A nanobody against bacterial NAD(P)H-dependent oxidoreductase subunit E

The surface this nanobody covered lay toward the C-terminal end of the target, where a tyrosine-rich strand and nearby loops met a helix bearing both acidic and basic side chains. All structures and outcomes here were computational predictions, and none was measured.

The target, possibly a single domain of the subunit: MVTFYTMFLEKPIGRYHLQVCSNLSCTLAGANDILNYLIDKLKIKPGETTADGRFTLTTVECLGACEHAPCMMVNYDYYGQLTPAKIDEILDGLE

The starting nanobody: QVQLQESGGGLVQPGGSLRLSCAASGTSSHINHMGWYRQAPGKERELVASINSEGITKYAESVEGRFTISRDNVKNTLYLQMNSLKPEDTAMYYCRDIAYDSWGQGTQVTVSS

Structure prediction before any mutation:
Amino acid sequence: MVTFYTMFLEKPIGRYHLQVCSNLSCTLAGANDILNYLIDKLKIKPGETTADGRFTLTTVECLGACEHAPCMMVNYDYYGQLTPAKIDEILDGLE
Amino acid sequence: QVQLQESGGGLVQPGGSLRLSCAASGTSSHINHMGWYRQAPGKERELVASINSEGITKYAESVEGRFTISRDNVKNTLYLQMNSLKPEDTAMYYCRDIAYDSWGQGTQVTVSS
């Protein structure tokens, strides 16, 4: 009975799901700085969705491509070698 | 890693058209989020157009309505159709794989009467 029901009802998912890699290799490459930049830019914590419904931010422990860290997914699209400027370029290009 | 090679640049008169191509190759060669950038002498490189995996496009205001970005996923080729060219469009044009920050070497576009 039930845990899937709770998962479907607890949080709306934004139009764009941002998954920031937080494993050890990504952390050593600066993933915490990237995560903090996103929290400040979007004004949300991990697990939350922006008020306009555009972005949901989460962390994940493995994206499978740590050689390009720091990295994240935007929905199903992988982005590596993240910097604040690259994050702005990626997000400002979205609808 | 993807390798990118641009082609299709050249000299054209104002009002003319060019089509740029960017061939992608390499071991992870499907192209997801791609862009065309340009750099005129003495200026910083700027985005001209981009297209992501969902087909969402973005254009610089200066080229909207005149340029069209497109992609052929079978050929792994990115295109930029440039119509109604102006002298202000003169620049070196670069193809970029945005996901991995791979750049081509560029192709020169010169619009001159």
């Amino acid at each position: 009975m039930v845990t899937f029901y709770t998962m479907f009802l607890e949080k709306p998912i934004g139009r764009y799901h941002l998954q920031v890699c937080s494993n050890l290799s990504c952390t050593l490459a600066g993933a915490n700085d990237i995560l903090n930049y996103l929290i400040d830019k979007l004004k949300i914590k991990p697990g939350e969705t922006t008020a306009d419904g555009r972005f949901t931010l989460t962390t994940v422990e493995c994206l499978g491509a740590c050689e390009h860290a720091p990295c994240m997914m935007v929905n199903y699209d992988y982005y590596g070698q993240l910097t604040p400027a690259k994050i702005d370029e990626i997000l400002d290009g979205l609808e | 890693q993807v390798q990118l090679q641009e082609s299709g640049g050249g000299l054209v008169q104002p009002g003319g058209s060019l089509r740029l191509s960017c061939a992608a190759s390499g071991t992870s060669s499907h192209i997801n989020h791609m862009g065309w950038y340009r750099q005129a002498p003495g200026k910083e490189r700027e985005l001209v157009a981009s297209i992501n995996s969902e087909g969402i496009t973005k254009y610089a205001e200066s080229v909207e309505g005149r340029f069209t970005i497109s992609r052929d996923n079978v050929k792994n080729t990115l295109y930029l159709q440039m119509n109604s060219l102006k002298p202000e469009d003169t620049a070196m044009y670069y193809c970029r794989d945005i996901a991995y920050d791979s750049w081509g070497q560029g192709t020169q576009v010169t619009v001159s009467s």

Residues are numbered sequentially along each chain, without an antibody numbering scheme. At the start, the binder's H33, I98 and A99 lay against target Y79, and its Y100 against target H68 and Y78. Binder R96 and D101 formed salt bridges with target E89 and K86, respectively, while binder S53 hydrogen-bonded to target D77. Each candidate was built on the best design so far, called the parent.

With S53I in CDR2 and D101P in CDR3, the binder was predicted to bind far less avidly, and the parent stayed. The candidate could not be placed reliably on the target. Isoleucine lacked the hydroxyl that had bonded to target D77, and proline lacked the charge that had paired with target K86, so either loss could have mattered.

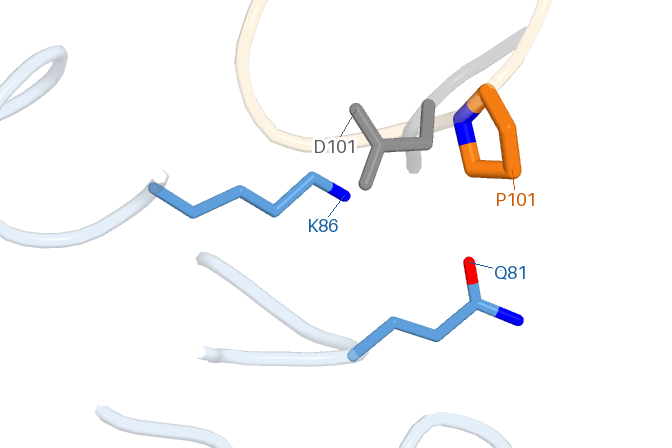
D101P beside target Q81 and K86, with the old side chain gray, the new one orange and target residues blue. Throughout, dashed lines are the polar contacts of just the one model drawn; a bond that most other predictions lack is treated as absent in the text.

I56R in CDR2 and A99P in CDR3 yielded a binder predicted to grip more firmly, and it became the parent. Isoleucine had only rested against target E95, whereas arginine added a salt bridge, despite approaching the like-charged target R15. Proline kept the contact with target Y79 and the backbone bond to G80, lost a backbone bond to K86, and may have stiffened the loop. Elsewhere, binder Q1 gained a hydrogen bond to target H68 and binder N52 to the target G93 backbone, while binder E54 settled against target Y16 and binder K58 left G93. Neither mutation could be credited alone.

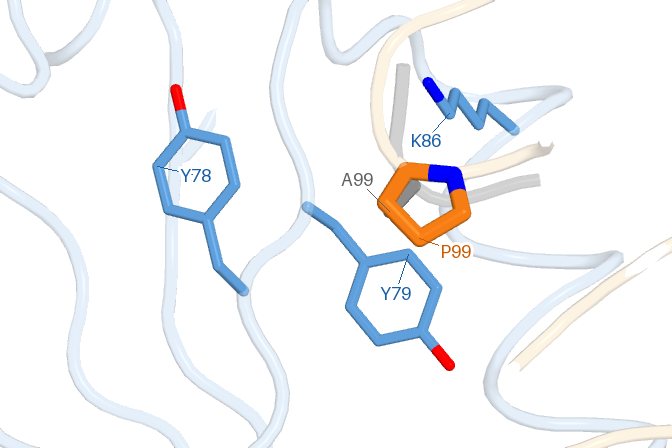
A99P beside target Y78, Y79 and K86.

For predicted binding, K58Y in CDR2 with P99R was strongly detrimental, and both were dropped. No dependable pose emerged. Binder K58 had only grazed target D92, which pointed suspicion toward position 99, where a long cation replaced the compact ring against target Y79, not far from the positive K86.

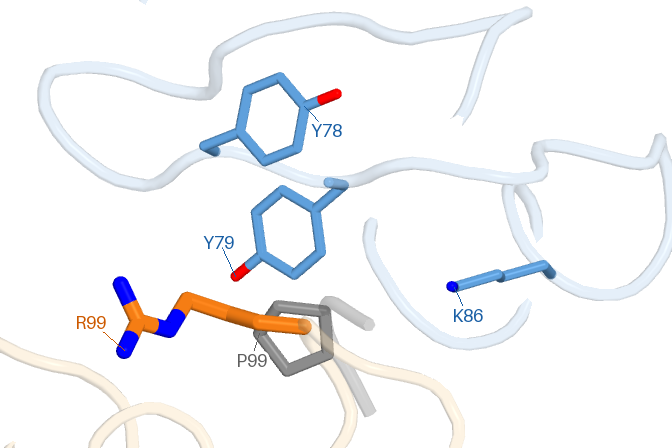
P99R beside target Y78, Y79 and K86.

The pair E54F and R56K, both in CDR2, greatly worsened computed binding and was discarded. Phenylalanine gave up glutamate's hydrogen bond to target Y16 but lay against both Y16 and L94. Lysine contacted target G93 and the D92 backbone instead of bridging to E95. Losing those polar interactions may have outweighed the added hydrophobic contact.

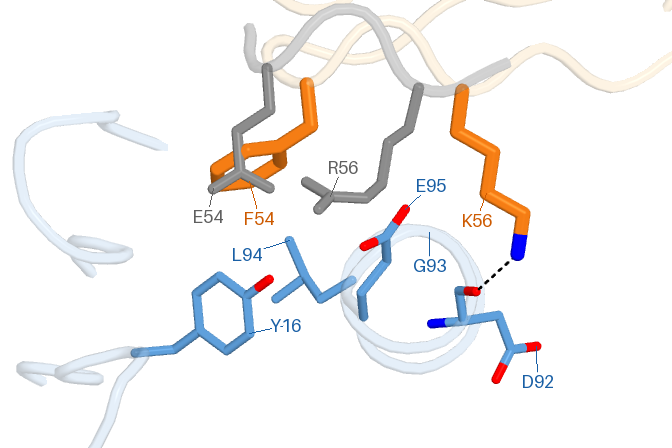
R56K and E54F beside target Y16, D92, G93, L94 and E95.

With P99L, Y100S and D101N in CDR3, the binder was expected to bind much less avidly, so the parent remained. Its placement was uncertain. The mutations removed the proline at target Y79, the aromatic ring at target H68 and Y78, and the charge facing target K86, and their costs could not be separated.

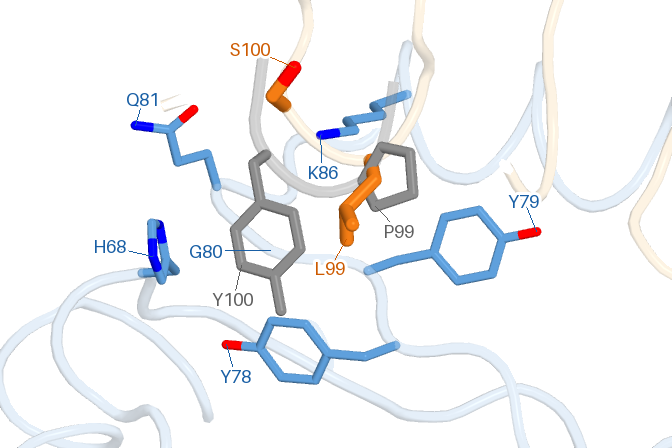
P99L and Y100S beside target H68, Y78, Y79, G80, Q81 and K86.

Y100W and D101E yielded a firmer predicted grip, and both were carried forward. Tryptophan kept tyrosine's contacts with target H68 and Y78 and also reached A65. Glutamate preserved the salt bridge to target K86 while lying against both K86 and Q81. Binder Q1 lost its bond to H68. The pair plausibly helped by covering more surface with the same kinds of chemistry.

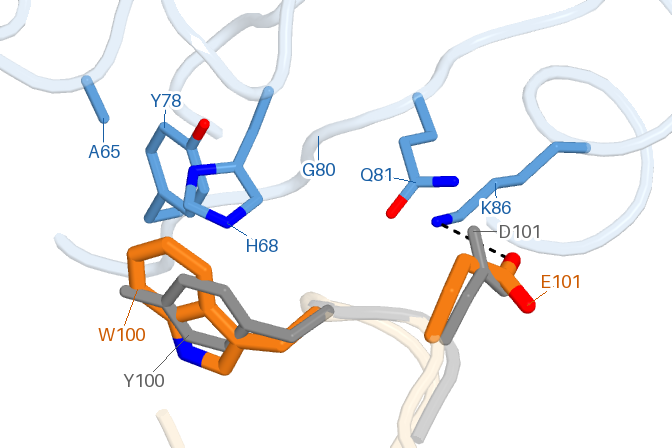
Y100W and D101E beside target A65, H68, Y78, G80, Q81 and K86.

For modelled binding, N52E in CDR2 with P99Y was highly detrimental, and the parent was kept. The candidate found no trustworthy position. Glutamate could not donate a hydrogen bond to the target G93 backbone as asparagine could, and tyrosine may have been too bulky for proline's place beside target Y79 and G80.

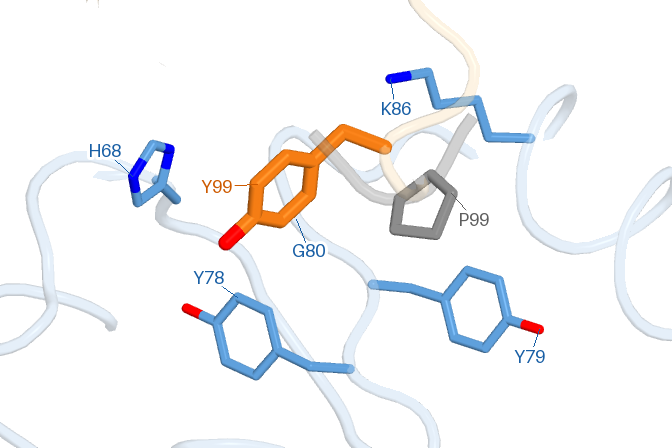
P99Y beside target H68, Y78, Y79, G80 and K86.

The combination of S53D, I98Q and W100N sharply worsened predicted binding and was set aside. No reliable complex was obtained. Aspartate put a negative charge where serine had bonded to the acidic target D77. The two amides replaced hydrophobic side chains that had covered target Y79 and the patch of A65, H68 and Y78, probably a poor exchange on such an aromatic surface.

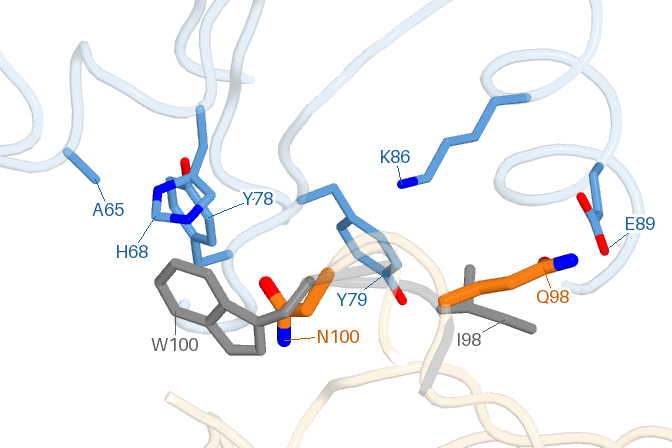
W100N and I98Q, laid onto the parent's pose, beside target A65, H68, Y78, Y79, K86 and E89.

With R56H and P99L, the binder was predicted to bind far less avidly, and neither was retained. The pose was unresolved. In this parent, arginine had lain along target E95 and bonded to the G93 backbone, a reach that the shorter histidine might not have matched. Leucine again displaced the proline at target Y79, and again not in isolation.

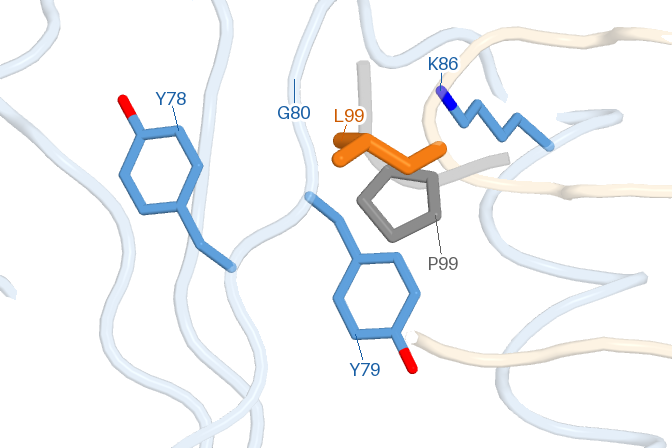
P99L beside target Y78, Y79, G80 and K86.

I31L and N32K in CDR1, together with E54Y, yielded a binder predicted to hold the target more firmly, which became the parent. Position 31 made no lasting contact before or after. Asparagine 32 had only brushed target D77, but lysine formed a salt bridge with it. Tyrosine 54 exchanged glutamate's hydrogen bond to target Y16 for one to N75 and lay against Y16 and L94. Phenylalanine had made the same ring contacts in a much weaker candidate, so the hydroxyl may have mattered, although the accompanying mutations differed too.

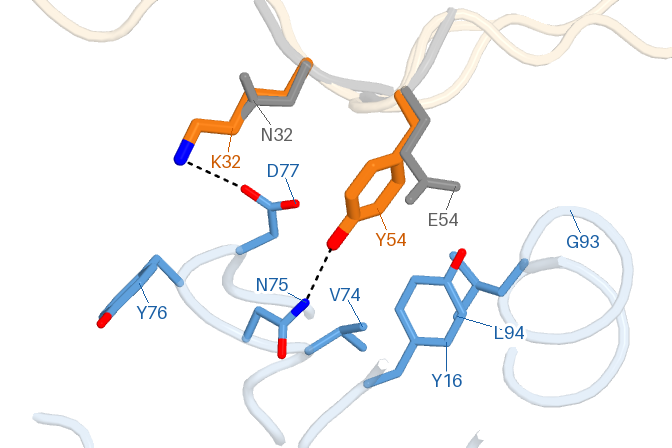
E54Y and N32K beside target Y16, V74, N75, Y76, D77, G93 and L94.

For predicted binding, S53G with Y54K was severely detrimental, leaving the parent in place. Neither new residue kept a stable contact. CDR2 thereby lost its hydrogen bonds to target D77 and N75 and its ring against Y16 and L94, which likely explained the decline.

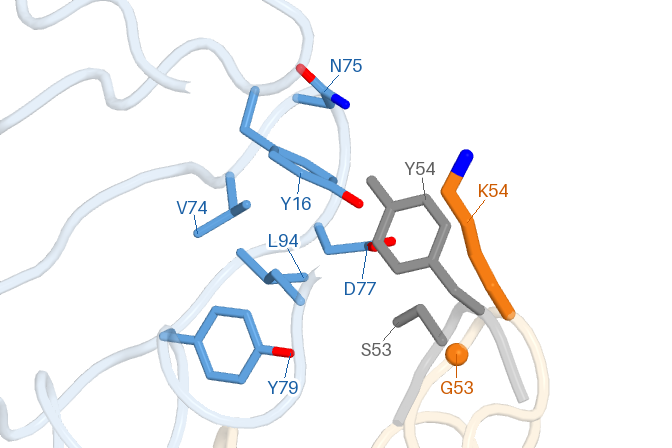
Y54K and S53G beside target Y16, V74, N75, D77, Y79 and L94.

The set of K32M and H33D in CDR1 with E101D made computed binding much worse and was not kept. The binder had no well-defined pose. Methionine could not pair with target D77, and aspartate 33 replaced a ring that had both touched and hydrogen-bonded to target Y79, adding negative charge near an acidic surface. Aspartate 101 had bridged to target K86 in earlier parents, making it the least likely cause.

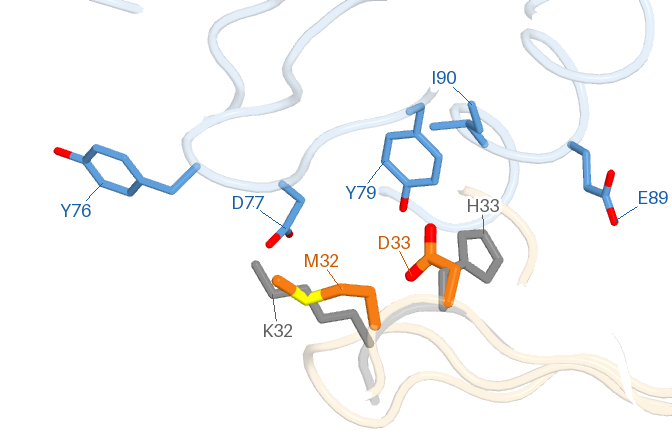
H33D and K32M, laid onto the parent's pose, beside target Y76, D77, Y79, E89 and I90.

With K32S and Y54N, the binder was expected to bind less avidly, and the parent stood. Serine lost the salt bridge to target D77, while asparagine only skimmed target Y16 and no longer engaged L94 or N75. The result supported the value of K32 and Y54 together without dividing it between them.

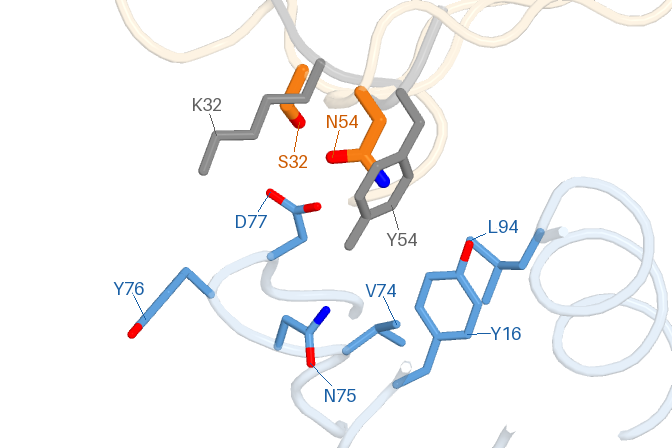
Y54N and K32S beside target Y16, V74, N75, Y76, D77 and L94.

Y54S with R96I in CDR3 yielded a far weaker predicted grip, and both were abandoned. No credible pose was found. Serine was probably too small to cover target Y16 and L94. Isoleucine removed a positive charge near target K86, but any relief came at the price of the salt bridge to target E89.

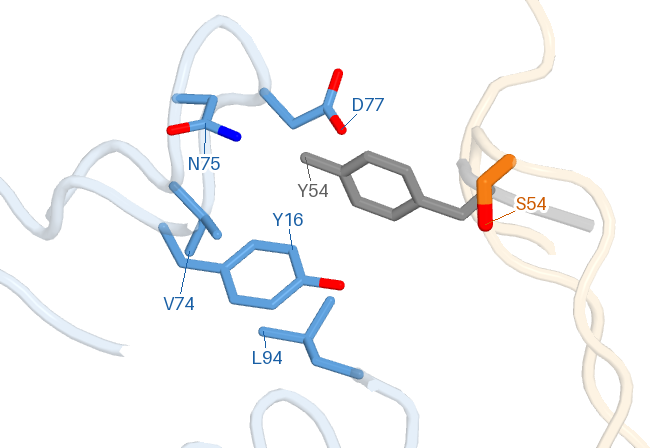
Y54S beside target Y16, V74, N75, D77 and L94.

For modelled binding, S53F with R56E was very detrimental, so the parent was unchanged. The candidate could not be positioned with any certainty. Phenylalanine offered target D77 no hydrogen bond, and glutamate would be expected to repel target E95, which arginine had attracted.

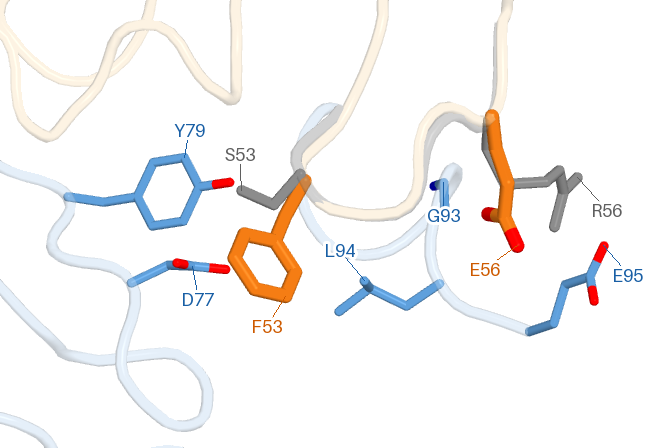
R56E and S53F, laid onto the parent's pose, beside target D77, Y79, G93, L94 and E95.

The pairing of S53W and P99I greatly worsened predicted binding and was left behind. The complex was poorly defined. Tryptophan may have crowded the site where serine had bonded to target D77, and isoleucine lacked proline's hold on the backbone beside target Y79 and G80.

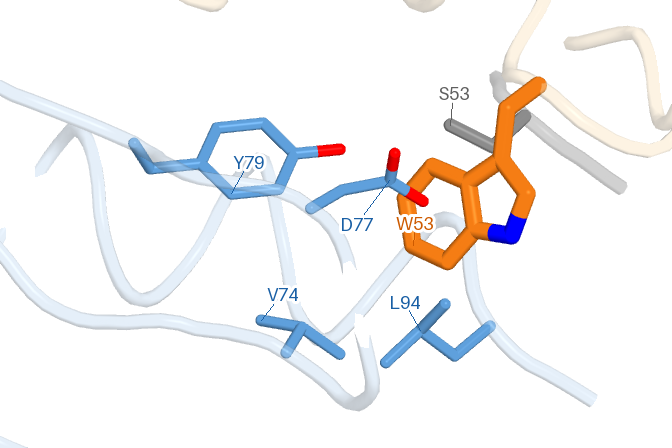
S53W beside target V74, D77, Y79 and L94.

With N52D and P99T, the binder was predicted to bind much less avidly, and the parent was retained. Aspartate lost the hydrogen bond to the target G93 backbone. Threonine kept the backbone bond to target G80 but no longer lay against Y79. Although binder W100 gained contact with G80, binder Y54 came away from target Y16 and L94, and binder R56 stopped resting on E95, suggesting that CDR2 had loosened more broadly.

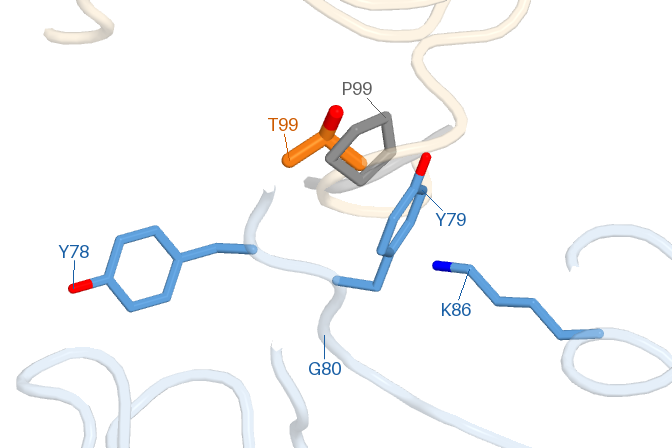
P99T beside target Y78, Y79, G80 and K86.

The best design carried I31L, N32K, E54Y, I56R, A99P, Y100W and D101E. Its predicted binding was far better than that of the starting nanobody, with moderate confidence in the modelled interface.

Its sequence: QVQLQESGGGLVQPGGSLRLSCAASGTSSHLKHMGWYRQAPGKERELVASINSYGRTKYAESVEGRFTISRDNVKNTLYLQMNSLKPEDTAMYYCRDIPWESWGQGTQVTVSS

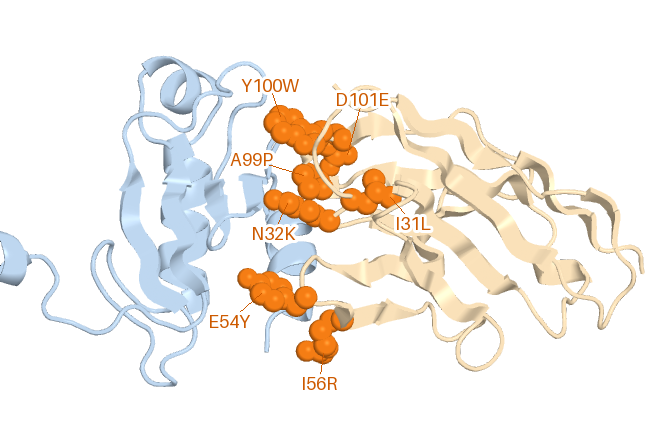
The whole final complex, with the target pale blue, the binder pale orange and side chains differing from the start as orange spheres.

The predictions favored a binder that covered the target's aromatic residues with rings and hydrophobic side chains: H33, I98 and P99 on target Y79, W100 on target H68 and Y78, and Y54 on target Y16 and L94, with a hydrogen bond to N75. Around that core they favored complementary charges, with binder K32 facing target D77, R56 facing E95, K58 facing D92, R96 facing E89 and E101 facing K86. Neutral polar residues completed the interface, with binder N52 bonded to the target G93 backbone, S53 to D77 and framework Y37 to E89.

The predictions disfavored acids at binder positions 33, 52, 53 and 56, small or flexible polar replacements for the rings at 54 and 100, and loss of charge at 32, 96 or 101. Every candidate that replaced S53 or P99 also fared far worse. Because mutations always came in groups, these preferences remained inferences about individual positions.